The binder covers a mostly helical surface of a putative pre-16S rRNA nuclease from Bacteroidota. Methionines and isoleucines make part of this surface oily, while charged and polar side chains border it, and a short strand runs alongside. The 82-residue minibinder meets it mainly with its second helix, supported by its third.

Target sequence: MARIMAIDYGGKRTGLAVTDPLQIIANGLTTVDTKELFPFLKNYFSKEQVELVIIGEPKNWDESDTHATPLVKKFIEKFKKDFPGIPLLTVDERYTSKMAKQAMLDMGMKKKQRQNKKLVDEIAATIILQEYMERL

Starting binder sequence: ESLFDIIKDAIDNTDPENLEVLLIVLYVYVSRLLKKGADSEEERKVGKKAKKYLKKKLREYLAENDDDDDDDEEEEEEEEEQ

Folding the sequences together gives this model.
Amino acid sequence: MARIMAIDYGGKRTGLAVTDPLQIIANGLTTVDTKELFPFLKNYFSKEQVELVIIGEPKNWDESDTHATPLVKKFIEKFKKDFPGIPLLTVDERYTSKMAKQAMLDMGMKKKQRQNKKLVDEIAATIILQEYMERL
Amino acid sequence: ESLFDIIKDAIDNTDPENLEVLLIVLYVYVSRLLKKGADSEEERKVGKKAKKYLKKKLREYLAENDDDDDDDEEEEEEEEEQ
């Protein structure tokens, strides 16, 4: 088996999570500046076997396609062009950032810690991946 | 098998650098299980204990890595109940 990657795509930052090669555990990988995302992916895919990428829809999007940001649609088209051998699935996970922040609050993290945007984005990507694995 | 055993195994097998994210994700996972409804009162108690354990572990992690020592934990208004 190969890894599954989840992407919490954002305009400035993108959170990433991956499974182990046996697809048992979802772990946070990193958060990157979104402009560096494709170089990061090219390097990562050259070193690790990834059989599926899951992208969450943006946290602020509604159900309508007319409100989808051009950046996410552009990302999807470029991903399919640059990595045609890796399937890409879109999942509707509009609430993962809210779940991450609420959990951080409930666990007693201070406001400064809860506002660590890179951490929130990484957690959100991991939640996306964990939820997908629960449905397998 | 048990939720608590699964949580302890995950924590024990995770590199320290990834532990902060893991603890928070596990907390979300347990919270979702409790929201869907536990099958019994015993499962509900186990889930609540798991959440307290995860909060304790995260606090220990943060204290070890954060030395600003602002003991007055004020104002988030809702600190944790105990």
């Amino acid at each position: 088996m190969a890894r599954i990657m989840a992407i919490d795509y954002g305009g400035k930052r993108t959170g990433l999570a991956v499974t182990d090669p046996l697809q048992i555990i979802a772990n946070g990988l990193t958060t990157v500046d979104t402009k560096e995302l494709f170089p990061f992916l090219k390097n990562y895919f050259s070193k690790e076997q990834v059989e599926l990428v899951i992208i969450g829809e943006p946290k602020n999007w509604d159900e309508s396609d007319t409100h989808a940001t051009p950046l996410v649609k552009k990302f999807i088209e470029k991903f399919k062009k640059d990595f045609p051998g890796i399937p890409l699935l879109t999942v509707d996970e509009r609430y993962t950032s809210k779940m991450a922040k609420q959990a951080m609050l409930d666990m007693g993290m201070k406001k400064k810690q809860r506002q660590n945007k890179k951490l929130v984005d990484e957690i959100a990507a991991t939640i996306i991946l964990q939820e997908y694995m629960e449905r397998l | 098998e048990s939720l608590f055993d699964i949580i302890k195994d995950a924590i024990d097998n995770t590199d320290p650098e990834n532990l902060e994210v893991l603890l928070i994700v596990l907390y979300v996972y347990v919270s979702r299980l409790l929201k869907k409804g536990a099958d019994s009162e015993e499962e509900r108690k186990v889930g609540k204990k798991a959440k307290k354990y995860l909060k304790k572990k995260l606090r220990e992690y943060l204290a070890e890595n954060d030395d600003d020592d602002d003991d007055d934990e004020e104002e988030e208004e809702e600190e944790e109940e105990q």

All structures and outcomes here are computed rather than measured, so every ranking is a prediction about binding. Each round mutates the working design, the best so far, and is compared with it.

## Round 1: L23A + Y27E + E76K

In the binder's second helix, L23 grazes target M107, and Y27 lies against target A103, D106 and M107. E76, in the fourth helix, has no lasting contact.

The variant ranks far worse, with no reliable bound structure. Replacing an aromatic ring with a negative charge beside target D106 is a plausible cause, although the three mutations cannot be separated.

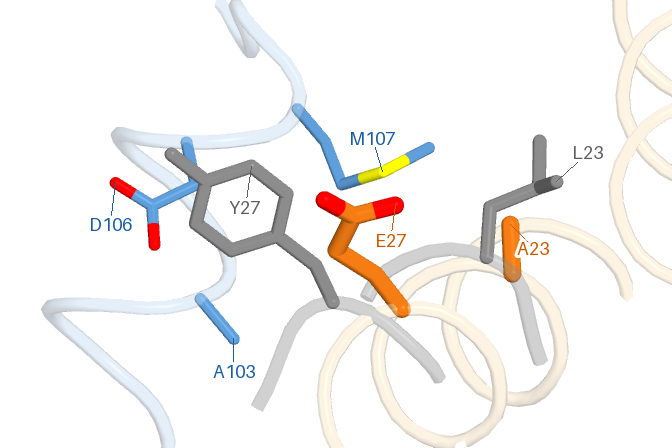
Y27E and L23A near target A103, D106 and M107, with old side chains gray, new ones orange and target residues blue. Throughout, dashed lines are the polar contacts of just the one model drawn; some don't hold up in repeat predictions, and the text doesn't count them.

## Round 2: L62K

Binder L62, in the third helix, rests on target M109.

The ranking hardly moves, and leucine stays. The lysine gives up M109 and only brushes target Q113, suggesting that this hydrophobic contact contributes little.

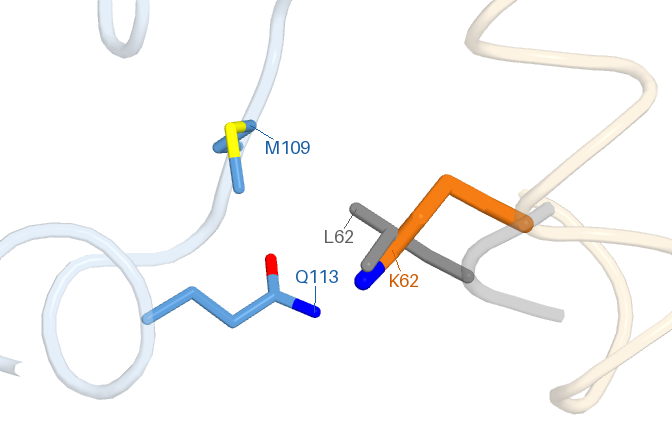
L62K with target M109 and Q113.

## Round 3: E20Y + I24P + E76Q

Binder E20 touches target L119, while I24 nestles among target M104, M107, M109 and I123. E76 makes no stable contact.

This combination ranks about the same and is set aside. Y20 adds target M109 and a hydrogen bond to target Q113, whereas P24 keeps only M107 and I123. Proline also tends to strain a helix, so a gain may be offsetting a loss.

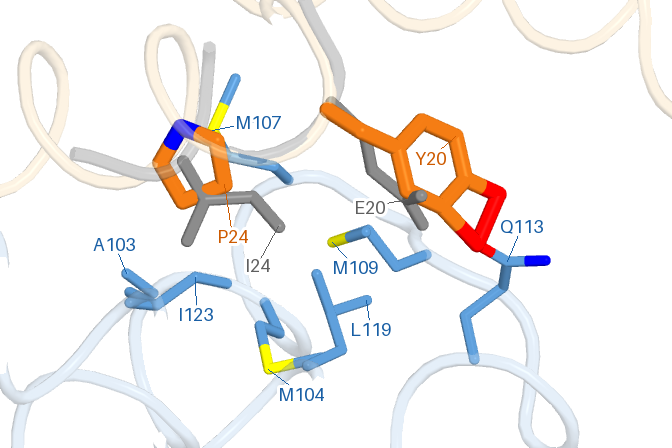
I24P and E20Y among target M104, M107, M109, Q113, L119 and I123.

## Round 4: E20Q + V25A

Both positions lie in the binder's second helix, E20 against target L119 and V25 against target T126.

The pair ranks better and enters the working design. Both contacts persist, and new backbone hydrogen bonds link binder A25 to target Q130 and binder L22 to target N27. Alanine may let the helix settle closer, and glutamine removes a charge beside a leucine, but neither effect is isolated.

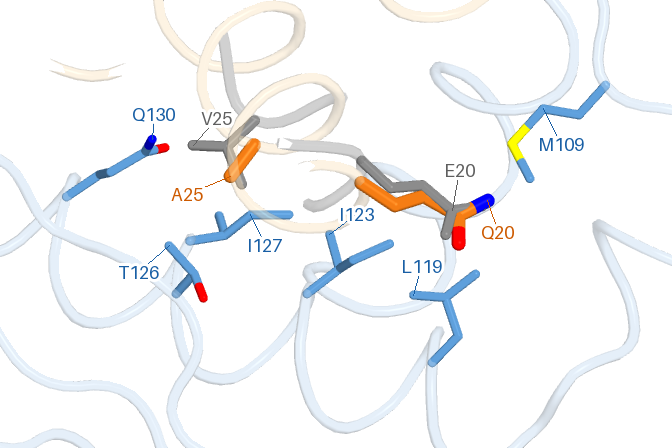
V25A and E20Q near target L119, T126 and Q130.

## Round 5: E74P + E76R

Neither of these glutamates in the binder's fourth helix holds on to the target.

The ranking is essentially unchanged, and the pair is dropped. The replacements make no lasting contact either, which probably explains why such different chemistry matters so little.

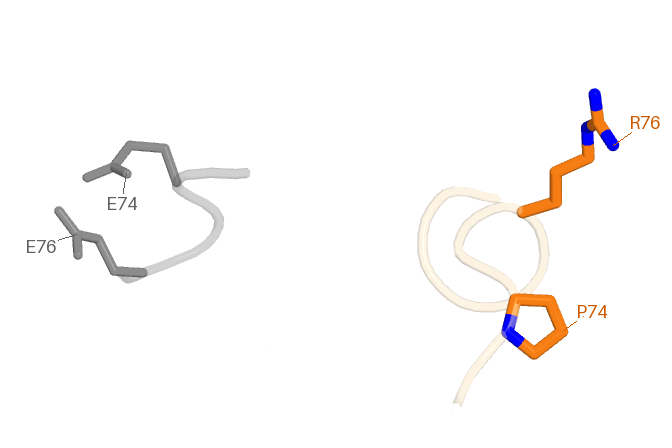
E74P and E76R, with the old binder laid onto the new pose and no target residue close enough to draw.

## Round 6: V28W + D66L

Binder V28 sits on target M99 and I127, and loop residue D66 skims target Q113.

The variant ranks level with the working design and is not kept. W28 additionally reaches target E131, while L66 still only skims Q113. Binder I24 takes over target A103 from Y27, and binder A25 loses its hydrogen bond to target Q130. The large ring seems to be accommodated without net benefit.

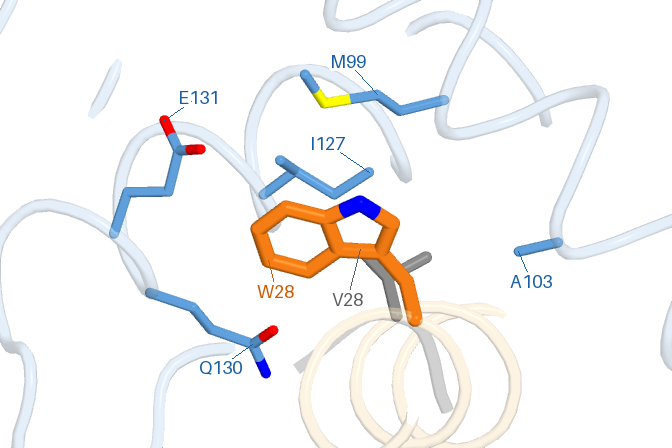
V28W beside target M99, I127 and E131.

## Round 7: L22Y + Y27F + V28M

Binder L22 touches target N27 and forms a backbone hydrogen bond with it. Y27 covers target A103, D106 and M107, and V28 meets target M99 and I127.

Together these mutations rank far worse. Y22 reaches target I25 but loses the hydrogen bond, target A103 passes from F27 to M28, and binder Y29 leaves target E134. Bulk against the strand or loss of the tyrosine hydroxyl could be responsible, but no mutation is tested alone.

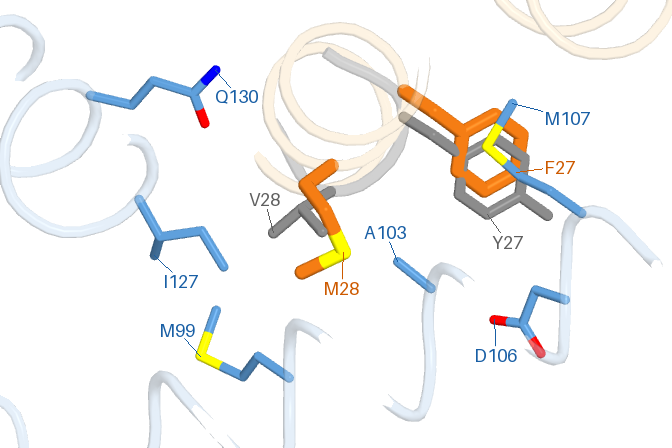
V28M and Y27F against target M99, A103, D106, M107 and I127.

## Round 8: V21T + R32K

Binder V21 leans on target E122 and I123, and R32 forms a salt bridge with target E134.

No clear change in rank follows, so both original residues remain. T21 adds a hydrogen bond to E122, K32 pairs with target E131 instead, and binder N18 bonds to the backbone of target G28 and L29. The new polar bonds may merely repay the cost of displacing water.

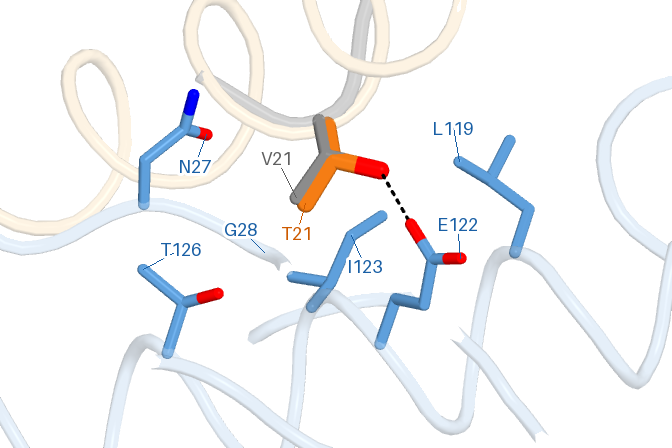
V21T near target E122 and I123.

## Round 9: N18D + V28A + Y29N

Binder loop residue N18 lightly touches target N27, G28, L29 and E122. V28 contacts target M99 and I127, and Y29 lies on target E134.

This set ranks better, and all three mutations are carried forward. D18 forms a backbone hydrogen bond with target N27, and A28 retains the valine's partners. N29 bonds to target Q130 and the backbone of target I127, and touches target L136.

Binder I6, N13 and V21 also gain target R135, I25 and T126 respectively, although the A25 hydrogen bond and the R32 bridge to target E134 disappear. Smaller side chains may allow a closer fit, but the credit belongs to the set.

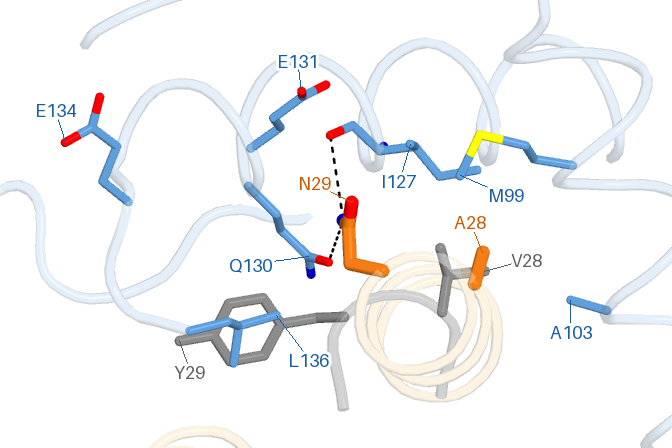
Y29N and V28A near target M99, I127, Q130, E134 and L136.

## Round 10: L23E + N29H + D70E

Binder L23 is at the fringe of target M107, and loop residue D70 at that of target K110 and K112. N29 bonds to target I127 and Q130 and touches target L136.

The result ranks worse. H29 keeps L136 but trades asparagine's hydrogen bonds for one to target E131. E23 still grazes M107, E70 drifts free, and the contacts just gained by binder I6, N13 and V21 vanish. The larger imidazole may fit less well than the amide, though the other mutations could contribute.

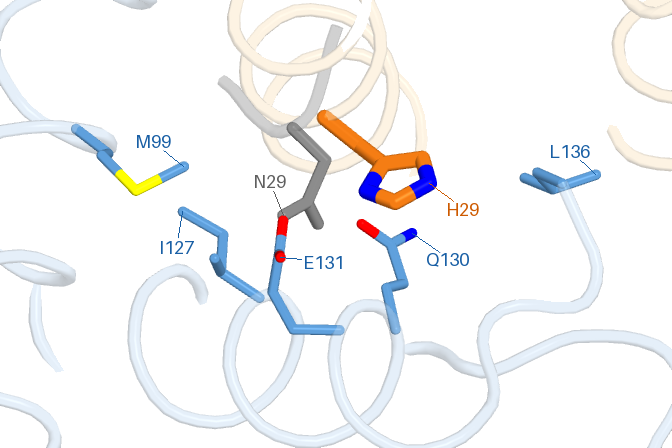
N29H beside target I127, Q130, E131 and L136.

## Round 11: L26I + V46D

Binder L26 touches target Q130 and L136, with a backbone hydrogen bond to Q130. V46, in the third helix, does not engage the target.

The pair ranks neither better nor worse and is left behind. I26 keeps only L136, D46 stays uninvolved, and binder I6, N13 and A25 lose contacts. The contacts do not explain why these losses cost so little.

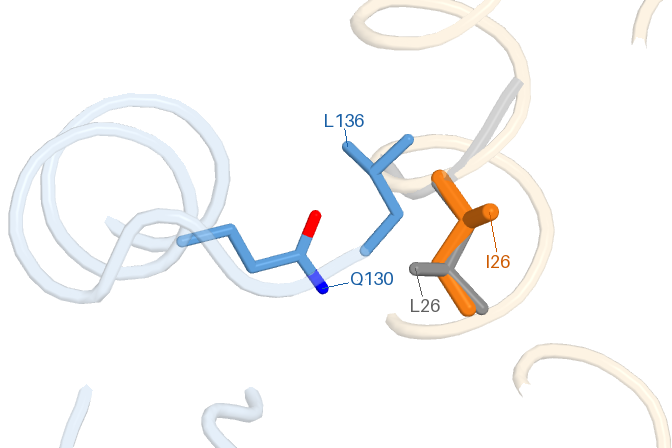
L26I with target Q130 and L136.

## Round 12: E79L

E79 lies in the binder's acidic tail, without a regular partner on the target.

Its replacement ranks much the same and is not adopted. Leucine finds no partner either, so its hydrophobic surface presumably goes unused.

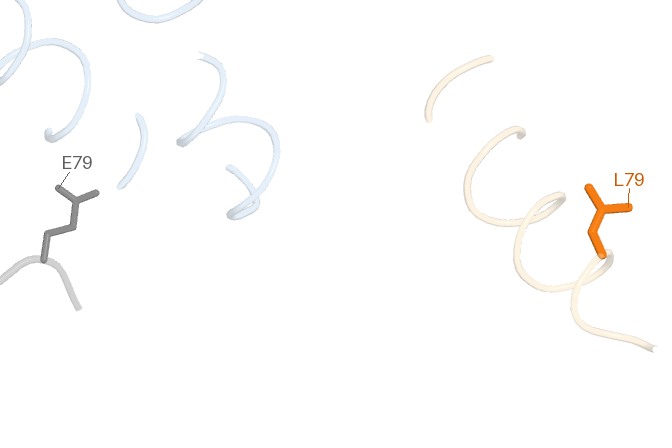
E79L, with the old binder laid onto the new pose and no target residue near enough to show.

## Round 13: D68G

Binder D68 sits in an acidic loop and has no persistent target contact.

The ranking holds steady, and aspartate is retained. Glycine also stays off the target, so charge and flexibility here appear unimportant to recognition.

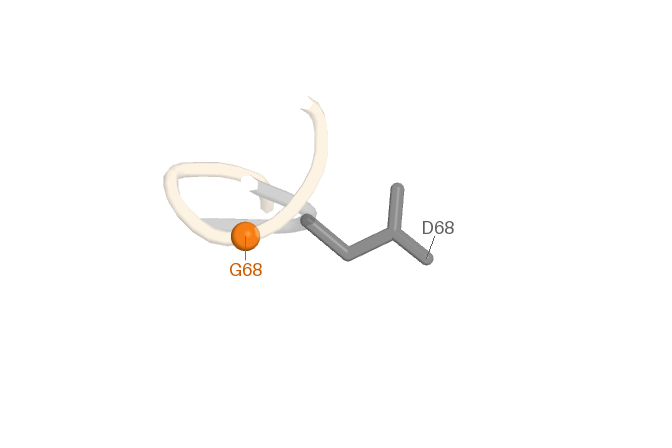
D68G, with no target residue within drawing range.

## Round 14: D18S + V30R

Binder D18 makes a backbone hydrogen bond with target N27. V30 is in the second helix but outside the interface.

The variant ranks far worse and yields no trustworthy complex. Serine might unsettle the loop beside the strand, or arginine might disrupt the binder's own packing; the cause remains open.

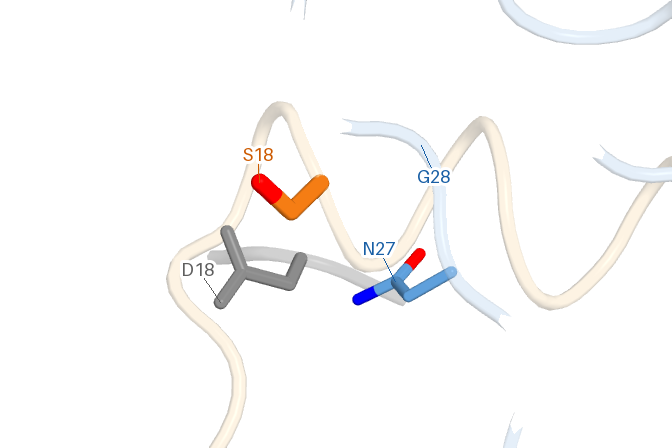
D18S beside target N27 and G28.

## Round 15: A25N

Binder A25 presses against target T126 and I127.

This lone mutation ranks far worse, and no dependable pose emerges. Earlier designs accommodate valine here, so size alone is an unlikely explanation. Asparagine probably forces a polar amide into a snug site without suitable partners, and it also favors helices less than alanine does.

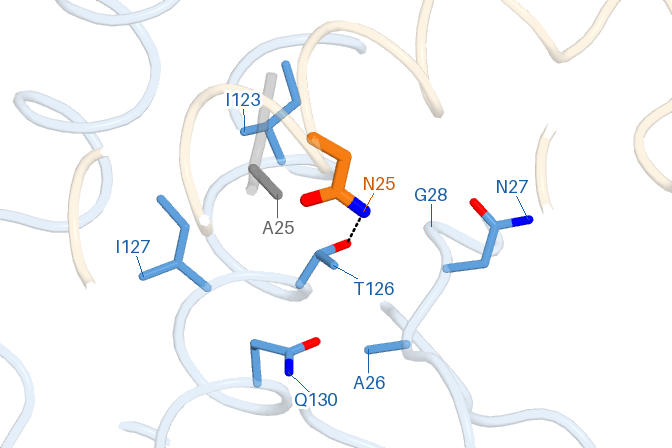
A25N among target N27, I123, T126, I127 and Q130.

## Round 16: L26F

Binder L26 lies against target Q130 and L136 and shares a backbone hydrogen bond with Q130.

Phenylalanine ranks better and joins the working design. It preserves both interactions with Q130 but leaves L136, while binder I6 and N13 lose target R135 and I25. These contacts do not explain the gain, though a flat ring might cover the glutamine better or steady the binder's fold.

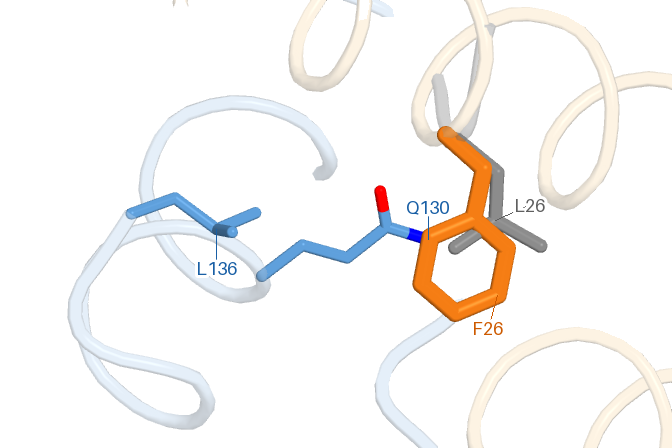
L26F near target Q130 and L136.

## The resulting design

The best design carries N18D + E20Q + V25A + L26F + V28A + Y29N. It ranks far better than the start, and its interface is predicted with confidence.

Final binder sequence: ESLFDIIKDAIDNTDPEDLQVLLIAFYANVSRLLKKGADSEEERKVGKKAKKYLKKKLREYLAENDDDDDDDEEEEEEEEEQ

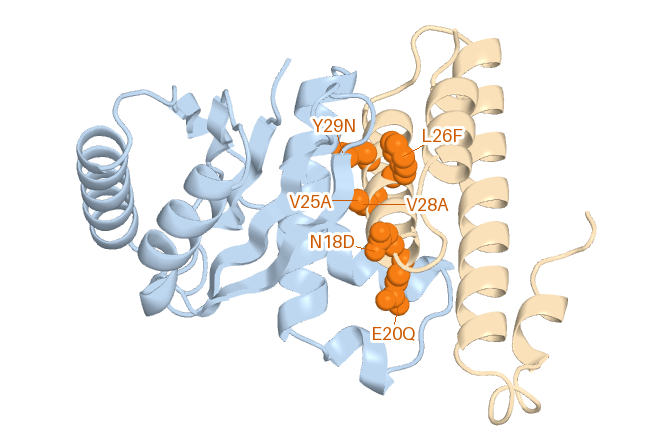
The whole final complex, with the target pale blue, the binder pale orange and side chains that differ from the start as orange spheres.

## What this target wants

The predictions favor a second helix with a largely nonpolar face. Binder V21 and I24 cover target I123, while I24 and Y27, backed by K55 and L58, surround target M107. Against target T126 and I127, position 25 suits a small nonpolar residue. Alanine also serves at 28, though tryptophan is tolerated there.

Around that face, the favored design has D18 and L22 making backbone hydrogen bonds with target N27, and neutral Q20 on target L119. Aromatic F26 and the compact amide of N29 engage target Q130, and positively charged R32 pairs with target E131. Among these choices, only F26 is shown to help by itself.

The clearest thing to avoid is asparagine at binder position 25. Replacing Y27 or N29, enlarging L22, or introducing D18S or V30R also calls for caution, though that evidence comes from combined mutations. Changes to the binder's acidic end offer no predicted gain.